The target is an ShKT domain-containing protein from unclassified Deltaproteobacteria.

Target sequence: MLLGGSQKSAEQVVVSERSKIHGIAQSLGLSDGTAAMVSGATRHSCLETCQLKDDLCRSSDTICDIAKQHHDAEFSDTCLWASTLCTEAKDSCRRCEP

Starting minibinder sequence: MIKDIQANLDGNMKTLVAQYEDGSYILAWAMKGDDGEISANVGFFDMTEKEIKERKEDAIELLERLIEIVKKQ

Predicted structure:
């Protein structure tokens, strides 16, 4: 209910950021561990690829910060998953550059 | 029955999540590319094939909502 002015719970934030990572990973053709739903990468310019990498890695950092604060095993597993995808996205952005 | 809809409009990729009471969910994601073209997709999570078929209209509605949001950016 409280948008813009209130903090979501840690679980709500992790769900939101995890969902964004799924969307970006699907768009970049990265393996996010889900059954194929939209397989194959959407074609992106190099600029778009690197912008999506920044978004994905920011979401990953948010999840991992929450995992540290709450000492929760499920959040920590999600952090590891997200960090792996951030690394893969960084590789995609790097390969895009000459 | 959809229990909750969450939006995440930060960054270049916009998302909507529609979560059902059983914990399954529909995820829509969209962005406007450098060429001005909108890319939009929807996926189903933790659902059987029967549930996916039954929930296609919800997914279309969620996707249409997200496309309207992206167009207004």
């Amino acid at each position: 209910m409280l948008l813009g002015g209130s903090q979501k719970s840690a679980e709500q934030v992790v769900v939101s950021e995890r969902s964004k990572i799924h969307g970006i990973a699907q768009s970049l053709g990265l393996s996010d561990g889900t059954a194929a739903m939209v397989s194959g990468a959407t074609r992106h310019s190099c600029l778009e690829t690197c912008q999506l990498k920044d978004d994905l890695c920011r979401s990953s950092d948010t999840i991992c910060d929450i995992a540290k604060q709450h000492h929760d095993a499920e959040f920590s597993d999600t952090c590891l998953w997200a960090s792996t995808l951030c690394t893969e996205a960084k590789d995609s952005c790097r390969r895009c550059e000459p | 029955m959809i229990k909750d809809i969450q939006a995440n409009l930060d960054g270049n990729m916009k998302t909507l999540v529609a979560q059902y009471e059983d914990g399954s969910y529909i995820l829509a994601w969209a962005m406007k590319g450098d060429d001005g073209e909108i890319s939009a997709n929807v996926g189903f999570f933790d659902m059987t094939e029967k549930e996916i078929k039954e929930r296609k209209e919800d997914a279309i509605e969620l996707l249409e909502r997200l496309i309207e949001i992206v167009k207004k950016q």

All structures and outcomes described here were predicted by computation, not measured.

Each step altered the best binder so far, called the template, and was compared with it. The first made N12P and M13F in a binder loop. N12 had rested against target Q51 and hydrogen-bonded to D55, while M13 had lain against target I24 and L52, its backbone bonded to K20. The variant ranked lower and was dropped. It had no reliable docking arrangement, so new contacts could not be read. Proline lacks a backbone NH and may have disrupted the loop's bonding.

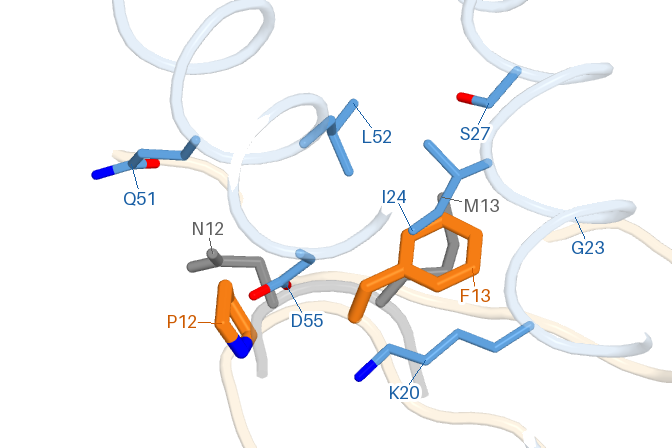
M13F and N12P near target K20, I24, L52 and D55, with old side chains gray, new ones orange and target residues blue. Throughout, dashed lines are the polar contacts of just the one model drawn; the discussion ignores those that don't recur across predictions.

The next step combined N12H and M13Y in the same loop with W29Y in the third strand, where the tryptophan had covered target G23, Q26 and V38. Binding was predicted to be worse, and the template stayed. The pose was again uncertain. A bulky, polar-tipped tyrosine may have suited I24 and L52 less well than flexible methionine.

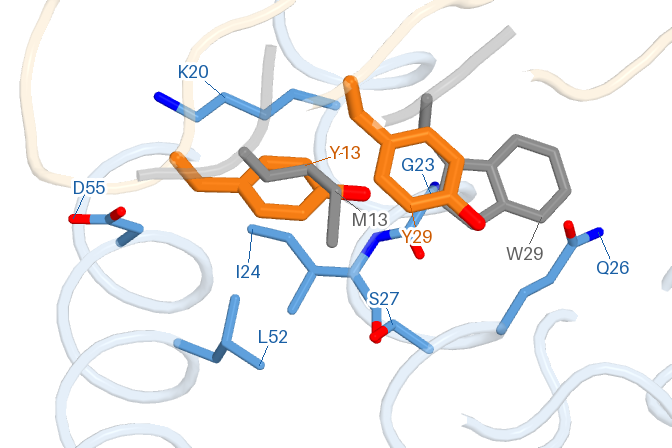
M13Y and W29Y near target G23, I24, Q26 and L52.

N8Q, D34Q and F45Y followed. N8, in the first strand, had hydrogen-bonded to target S16 and K20, loop residue D34 to S45 and E48, and F45, in the fourth strand, had touched H22, T34 and M37. The set was computed to be strongly unfavorable and was discarded. No dependable complex emerged, though lengthening residue 8 could have misplaced its bonding amide.

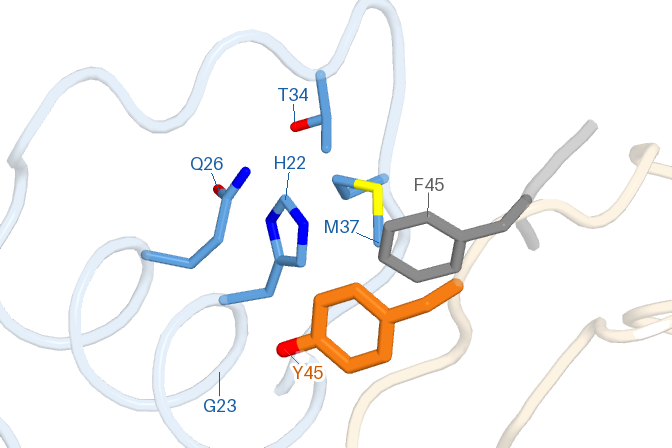
F45Y beside target H22, T34 and M37.

Q6T, N8H and D34Y changed the same two hydrogen-bonding residues, along with Q6, which had only grazed target Q12, V15 and S16. This variant ranked far below the template and could not be placed with confidence. Rings may have been poor replacements for the short polar side chains at 8 and 34.

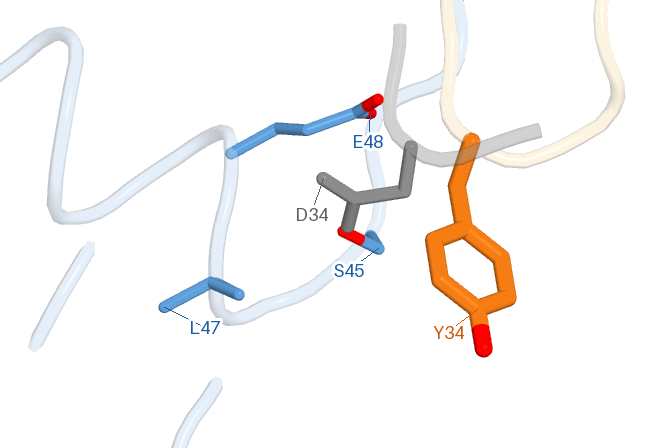
D34Y beside target S45, L47 and E48.

L27R and F45I altered neighboring strands, where L27 had met target S19 and F45 had met H22, T34 and M37. The pair was expected to reduce affinity greatly and was not kept. The docking was unreliable, but burying a charge or losing the flat ring could each have weakened this nonpolar face.

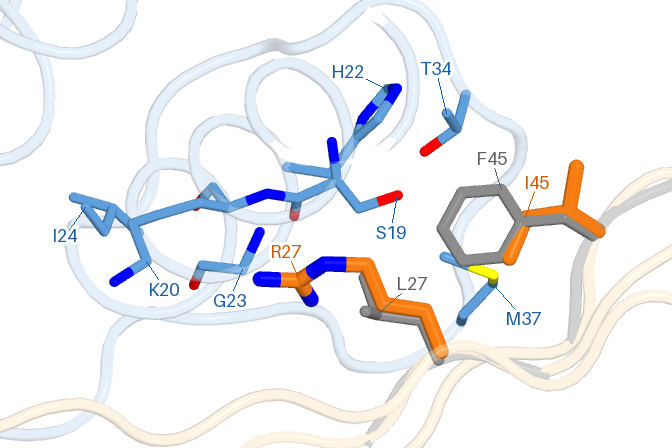
L27R and F45I, overlaid on the template's pose, near target S19, H22, T34 and M37.

Next came Q6L, N12L and E57K. Q6 had sat at the fringe near target V15, N12 had engaged Q51 and D55, and E57, in the binder's helix, had made no lasting contact. The variant was predicted to bind far better and became the template. L6 now leaned on target V15, and L12 lay against Q51 and L52 while keeping the backbone bond to D55. Binder M31 gained target H44, and F45 lost T34. Added hydrophobic contact probably helped, though no substitution was tested alone.

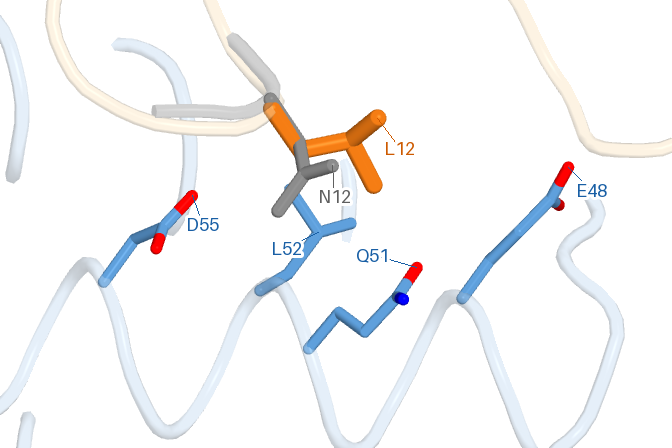
N12L among target E48, Q51, L52 and D55.

Y25F and D34N were then paired. Y25, in the third strand, had no persistent target contact, and D34 had bonded to target S45 and E48 despite sharing the latter's charge. The result ranked much lower, with no trustworthy pose, and was set aside. Removing the like charge brought no evident benefit, perhaps because the carboxylate was a better partner for S45.

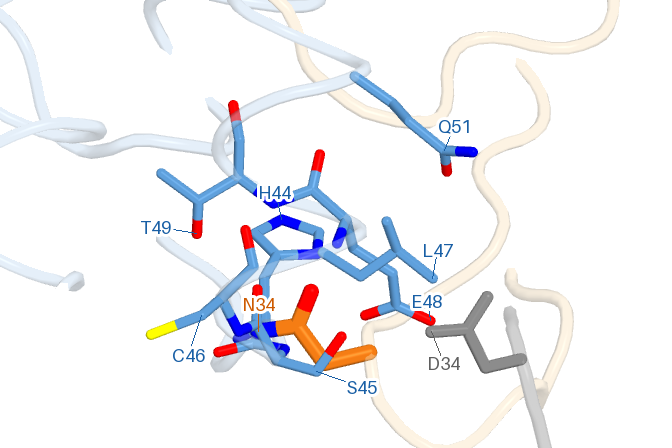
D34N, overlaid on the template's pose, near target S45, L47 and E48.

Another step made A7G, G11S and Y25L. A7, in the first strand, had brushed target K8 and S16, and loop residue G11 had brushed K20, D55 and R58, while Y25 had stood clear. Predicted binding was much worse, so the template stood. With the pose unresolved, the cause was unclear, although adding glycine to a strand or removing it from a turn can destabilize a fold.

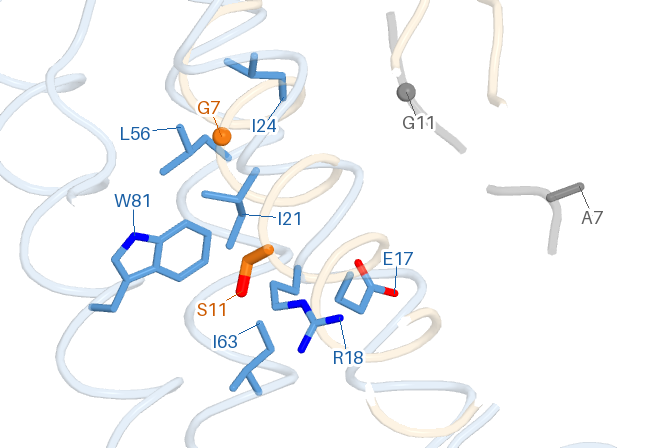
A7G and G11S, overlaid on the template's pose, with target E17, R18, I21 and I24.

L6W and M13V replaced the leucine against target V15 and the methionine against I24 and L52. Together they were computed to be highly unfavorable and were rejected. The model settled on no convincing complex. Valine may have been too short to span its site, or tryptophan too large for its own.

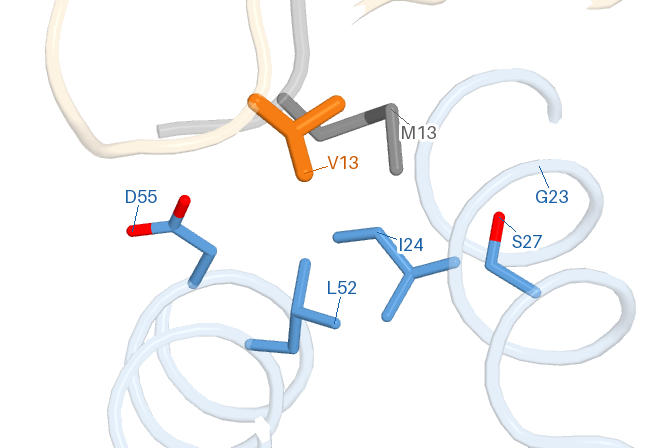
M13V near target G23, I24 and L52.

D10E, Y25F and W29F came next. Loop residue D10 had bonded through its backbone to target K20, Y25 had lacked a regular partner, and W29 had covered G23 and Q26. The variant ranked far lower and was not carried forward. Its placement was doubtful, leaving no contacts to explain the loss.

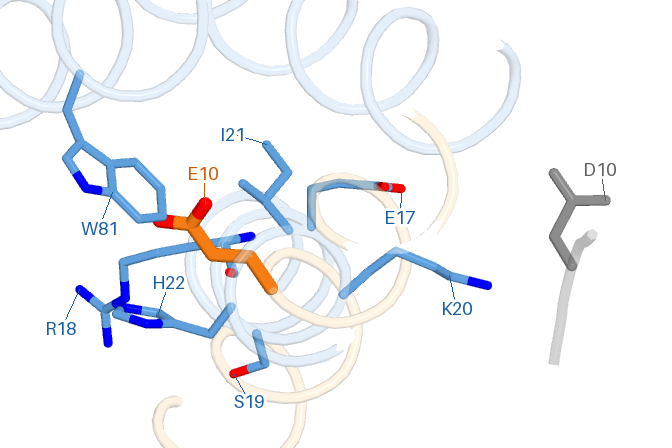
D10E, overlaid on the template's pose, near target E17, S19 and K20.

D10E was also tried with W29Y, again changing the residues at target K20 and at G23 and Q26. A large drop in affinity was expected, and the template remained. This complex was equally ill-defined. The shared D10E was a suspect, since aspartate often stabilizes tight turns, but both variants had also shrunk residue 29.

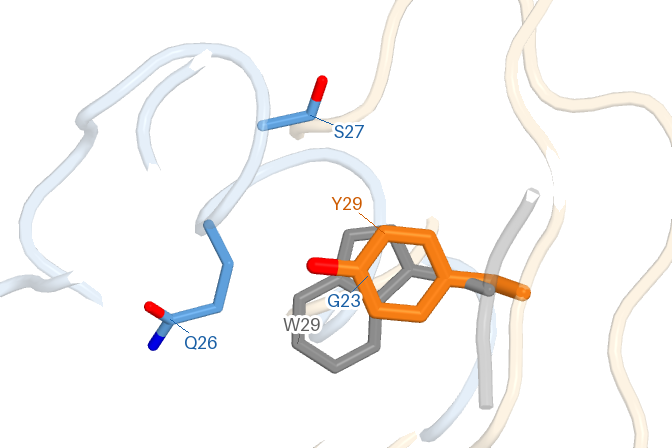
W29Y, overlaid on the template's pose, beside target G23, Q26 and S27.

The following step made L9R, L12Y and L27F. Loop residue L9 had skimmed target K20, L12 had contacted Q51, L52 and D55, and L27 had rested on S19 and H22. The combination was predicted to bind much worse and was dropped. R9 found no stable partner, Y12 added a hydrogen bond to target E48, and F27 extended to G23. Binder D4 and L6 gained target Q12, but L6 lost V15, N8 lost its bond to S16, and W29 lost Q26. The larger rings may have shifted the binder away from established contacts.

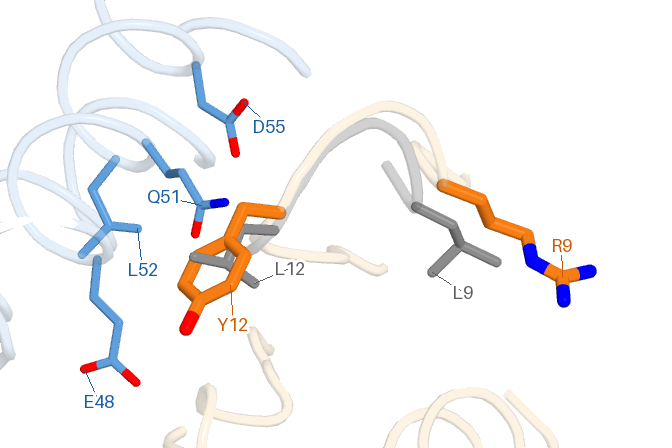
L12Y and L9R with target E48, Q51, L52 and D55.

D34E and G43M were introduced together. D34 had bonded to target S45 and E48, while G43, in the fourth strand, had made no sustained contact. This design ranked higher and took over as the template. E34 kept those bonds and also reached target L47, and M43 lay against Q26 and T34. Binder M13 gained target G23 and F45 regained T34, while L27 lost H22. Methionine plausibly filled space that glycine had left empty.

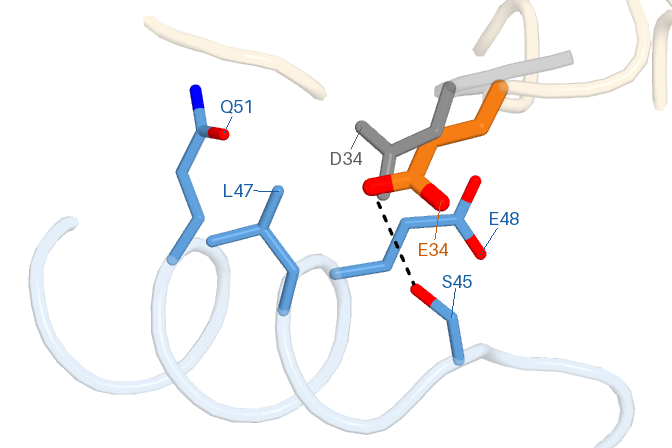
D34E beside target S45, L47 and E48.

L9M and E34D then changed the leucine skimming target K20 and the glutamate touching S45, L47 and E48. The rank was essentially unchanged, and the template was retained. M9 stayed peripheral, D34 kept its hydrogen bonds but not target L47, and M13 lost L52. Either acid seemed to serve at 34, which suggested that M43 accounted for much of the preceding gain.

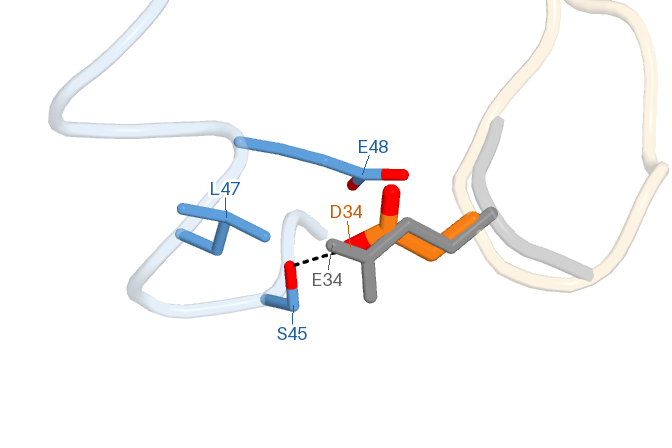
E34D beside target S45, L47 and E48.

Y25E and W29Y both fell in the third strand. Y25 by now lightly touched target R18 and S19, and W29 had covered G23 and Q26. The pair was expected to enhance affinity and was adopted as the template. E25 formed a salt bridge with target R18, while Y29 kept G23 but gave up Q26. The charge pair was the likelier source of the gain, and W29Y, present in earlier lower-ranked variants, was evidently tolerable here.

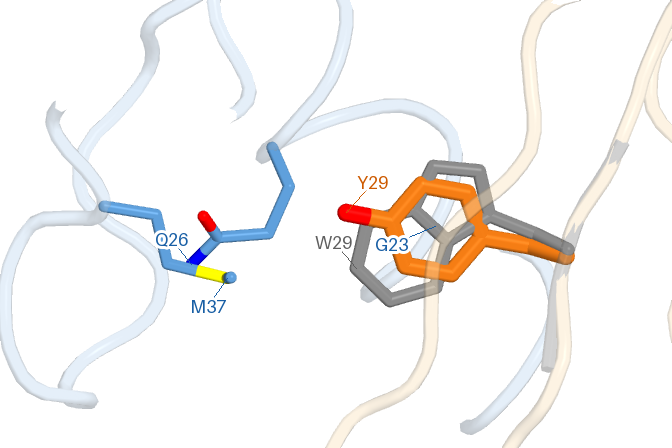
W29Y near target G23, Q26 and M37.

D4Y, D10W and M13T followed. D4, in the first strand, had hydrogen-bonded to target Q12, D10 had bonded to K20, and M13 had spanned G23, I24 and L52. The set was computed to be very unfavorable and was discarded. Y4 touched Q12 without the hydrogen bond, W10 spread over K20, D55 and R58, and T13 retained I24 but lost G23 and L52. Both backbone bonds to K20 survived, so the thinner hydrophobic contact at 13 may have mattered, as may the loss of either aspartate.

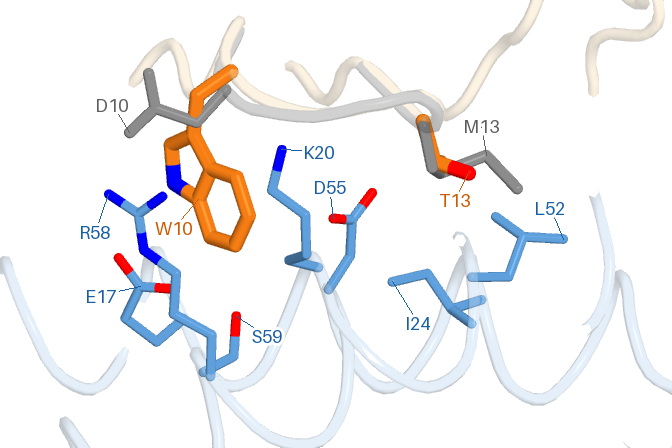
M13T and D10W near target K20, I24, L52, D55 and R58.

L6Q, M13F and M43G replaced L6 against target Q12 and V15, M13 against G23, I24 and L52, and M43 against Q26 and T34. The variant ranked well below the template, by a large margin, and was not kept. Q6 bonded to target K8 but left V15, and G43 had no lasting contact. F13 added contact with target K20 and S27, yet its own backbone bond to K20 and that of N8 disappeared. The ring may have displaced the loop, compounding the hydrophobic losses at 6 and 43.

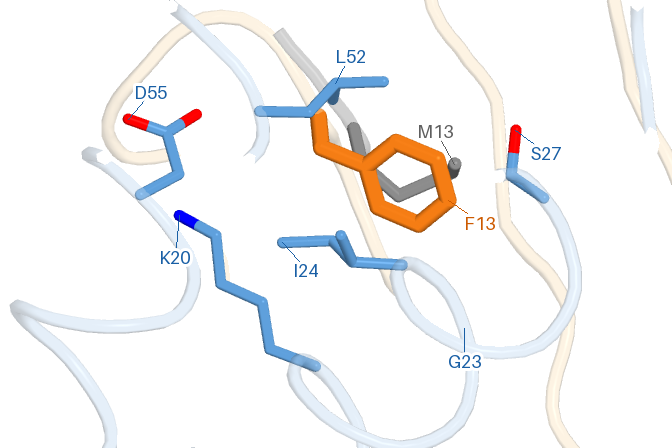
M13F among target K20, G23, I24, S27 and L52.

D10N and L27F changed the aspartate whose backbone bonded to target K20 and the leucine resting on S19. Binding was predicted to be far worse, leaving the template in place. N10 kept the backbone bond, and F27 added target H22 and G23, so the contacts did not explain the decline. Lost attraction to K20 or crowding by the ring were both possible.

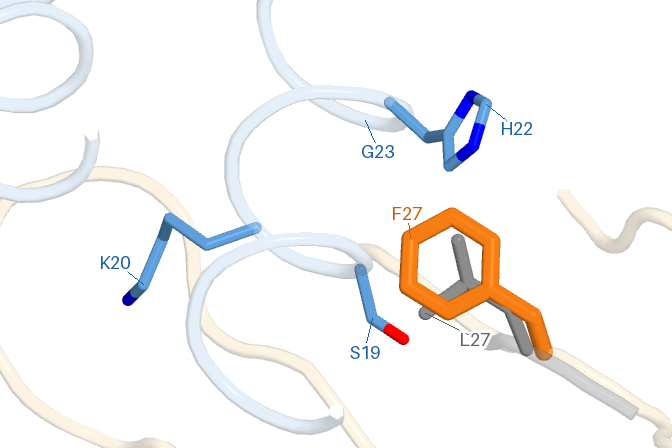
L27F beside target S19, K20, H22 and G23.

The best design overall was the template adopted with Y25E and W29Y, which also carried Q6L, N12L, E57K, D34E and G43M. It ranked far above the start, and its interface was predicted with confidence.

Final sequence: MIKDILANLDGLMKTLVAQYEDGSEILAYAMKGEDGEISANVMFFDMTEKEIKERKKDAIELLERLIEIVKKQ

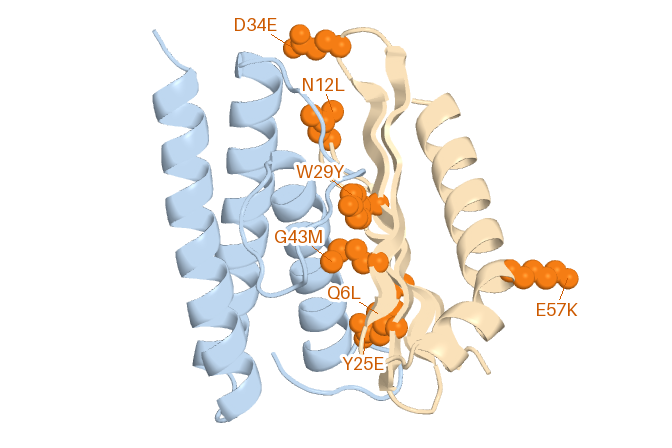
The final complex, with the target pale blue, the binder pale orange and side chains that differ from the start as orange spheres.

The predictions favored a binder that laid nonpolar side chains along the target's helices and secured them with hydrogen bonds. Target K20 was central, held by binder N8, T15 and the backbones of D10 and M13. Hydrophobic contact came from leucine at 6 against target V15, leucine at 12 and methionine at 31 against L52, and flexible methionines at 13, against I24 and L52, and at 43, against Q26 and T34. L27, Y29 and F45 covered target S19, G23 and H22, respectively. On the polar side, the predictions favored D4 at target Q12, glutamate at 25 opposite R18, and either acid at 34 beside S45, despite the nearby E48.

Every variant that replaced N8, D10, M13, L27 or F45 ranked lower, although each carried other substitutions too. Rings or short branched residues at 13, bulk or charge at 27, and neutral residues at 34 therefore looked best avoided, even where a larger side chain added contacts.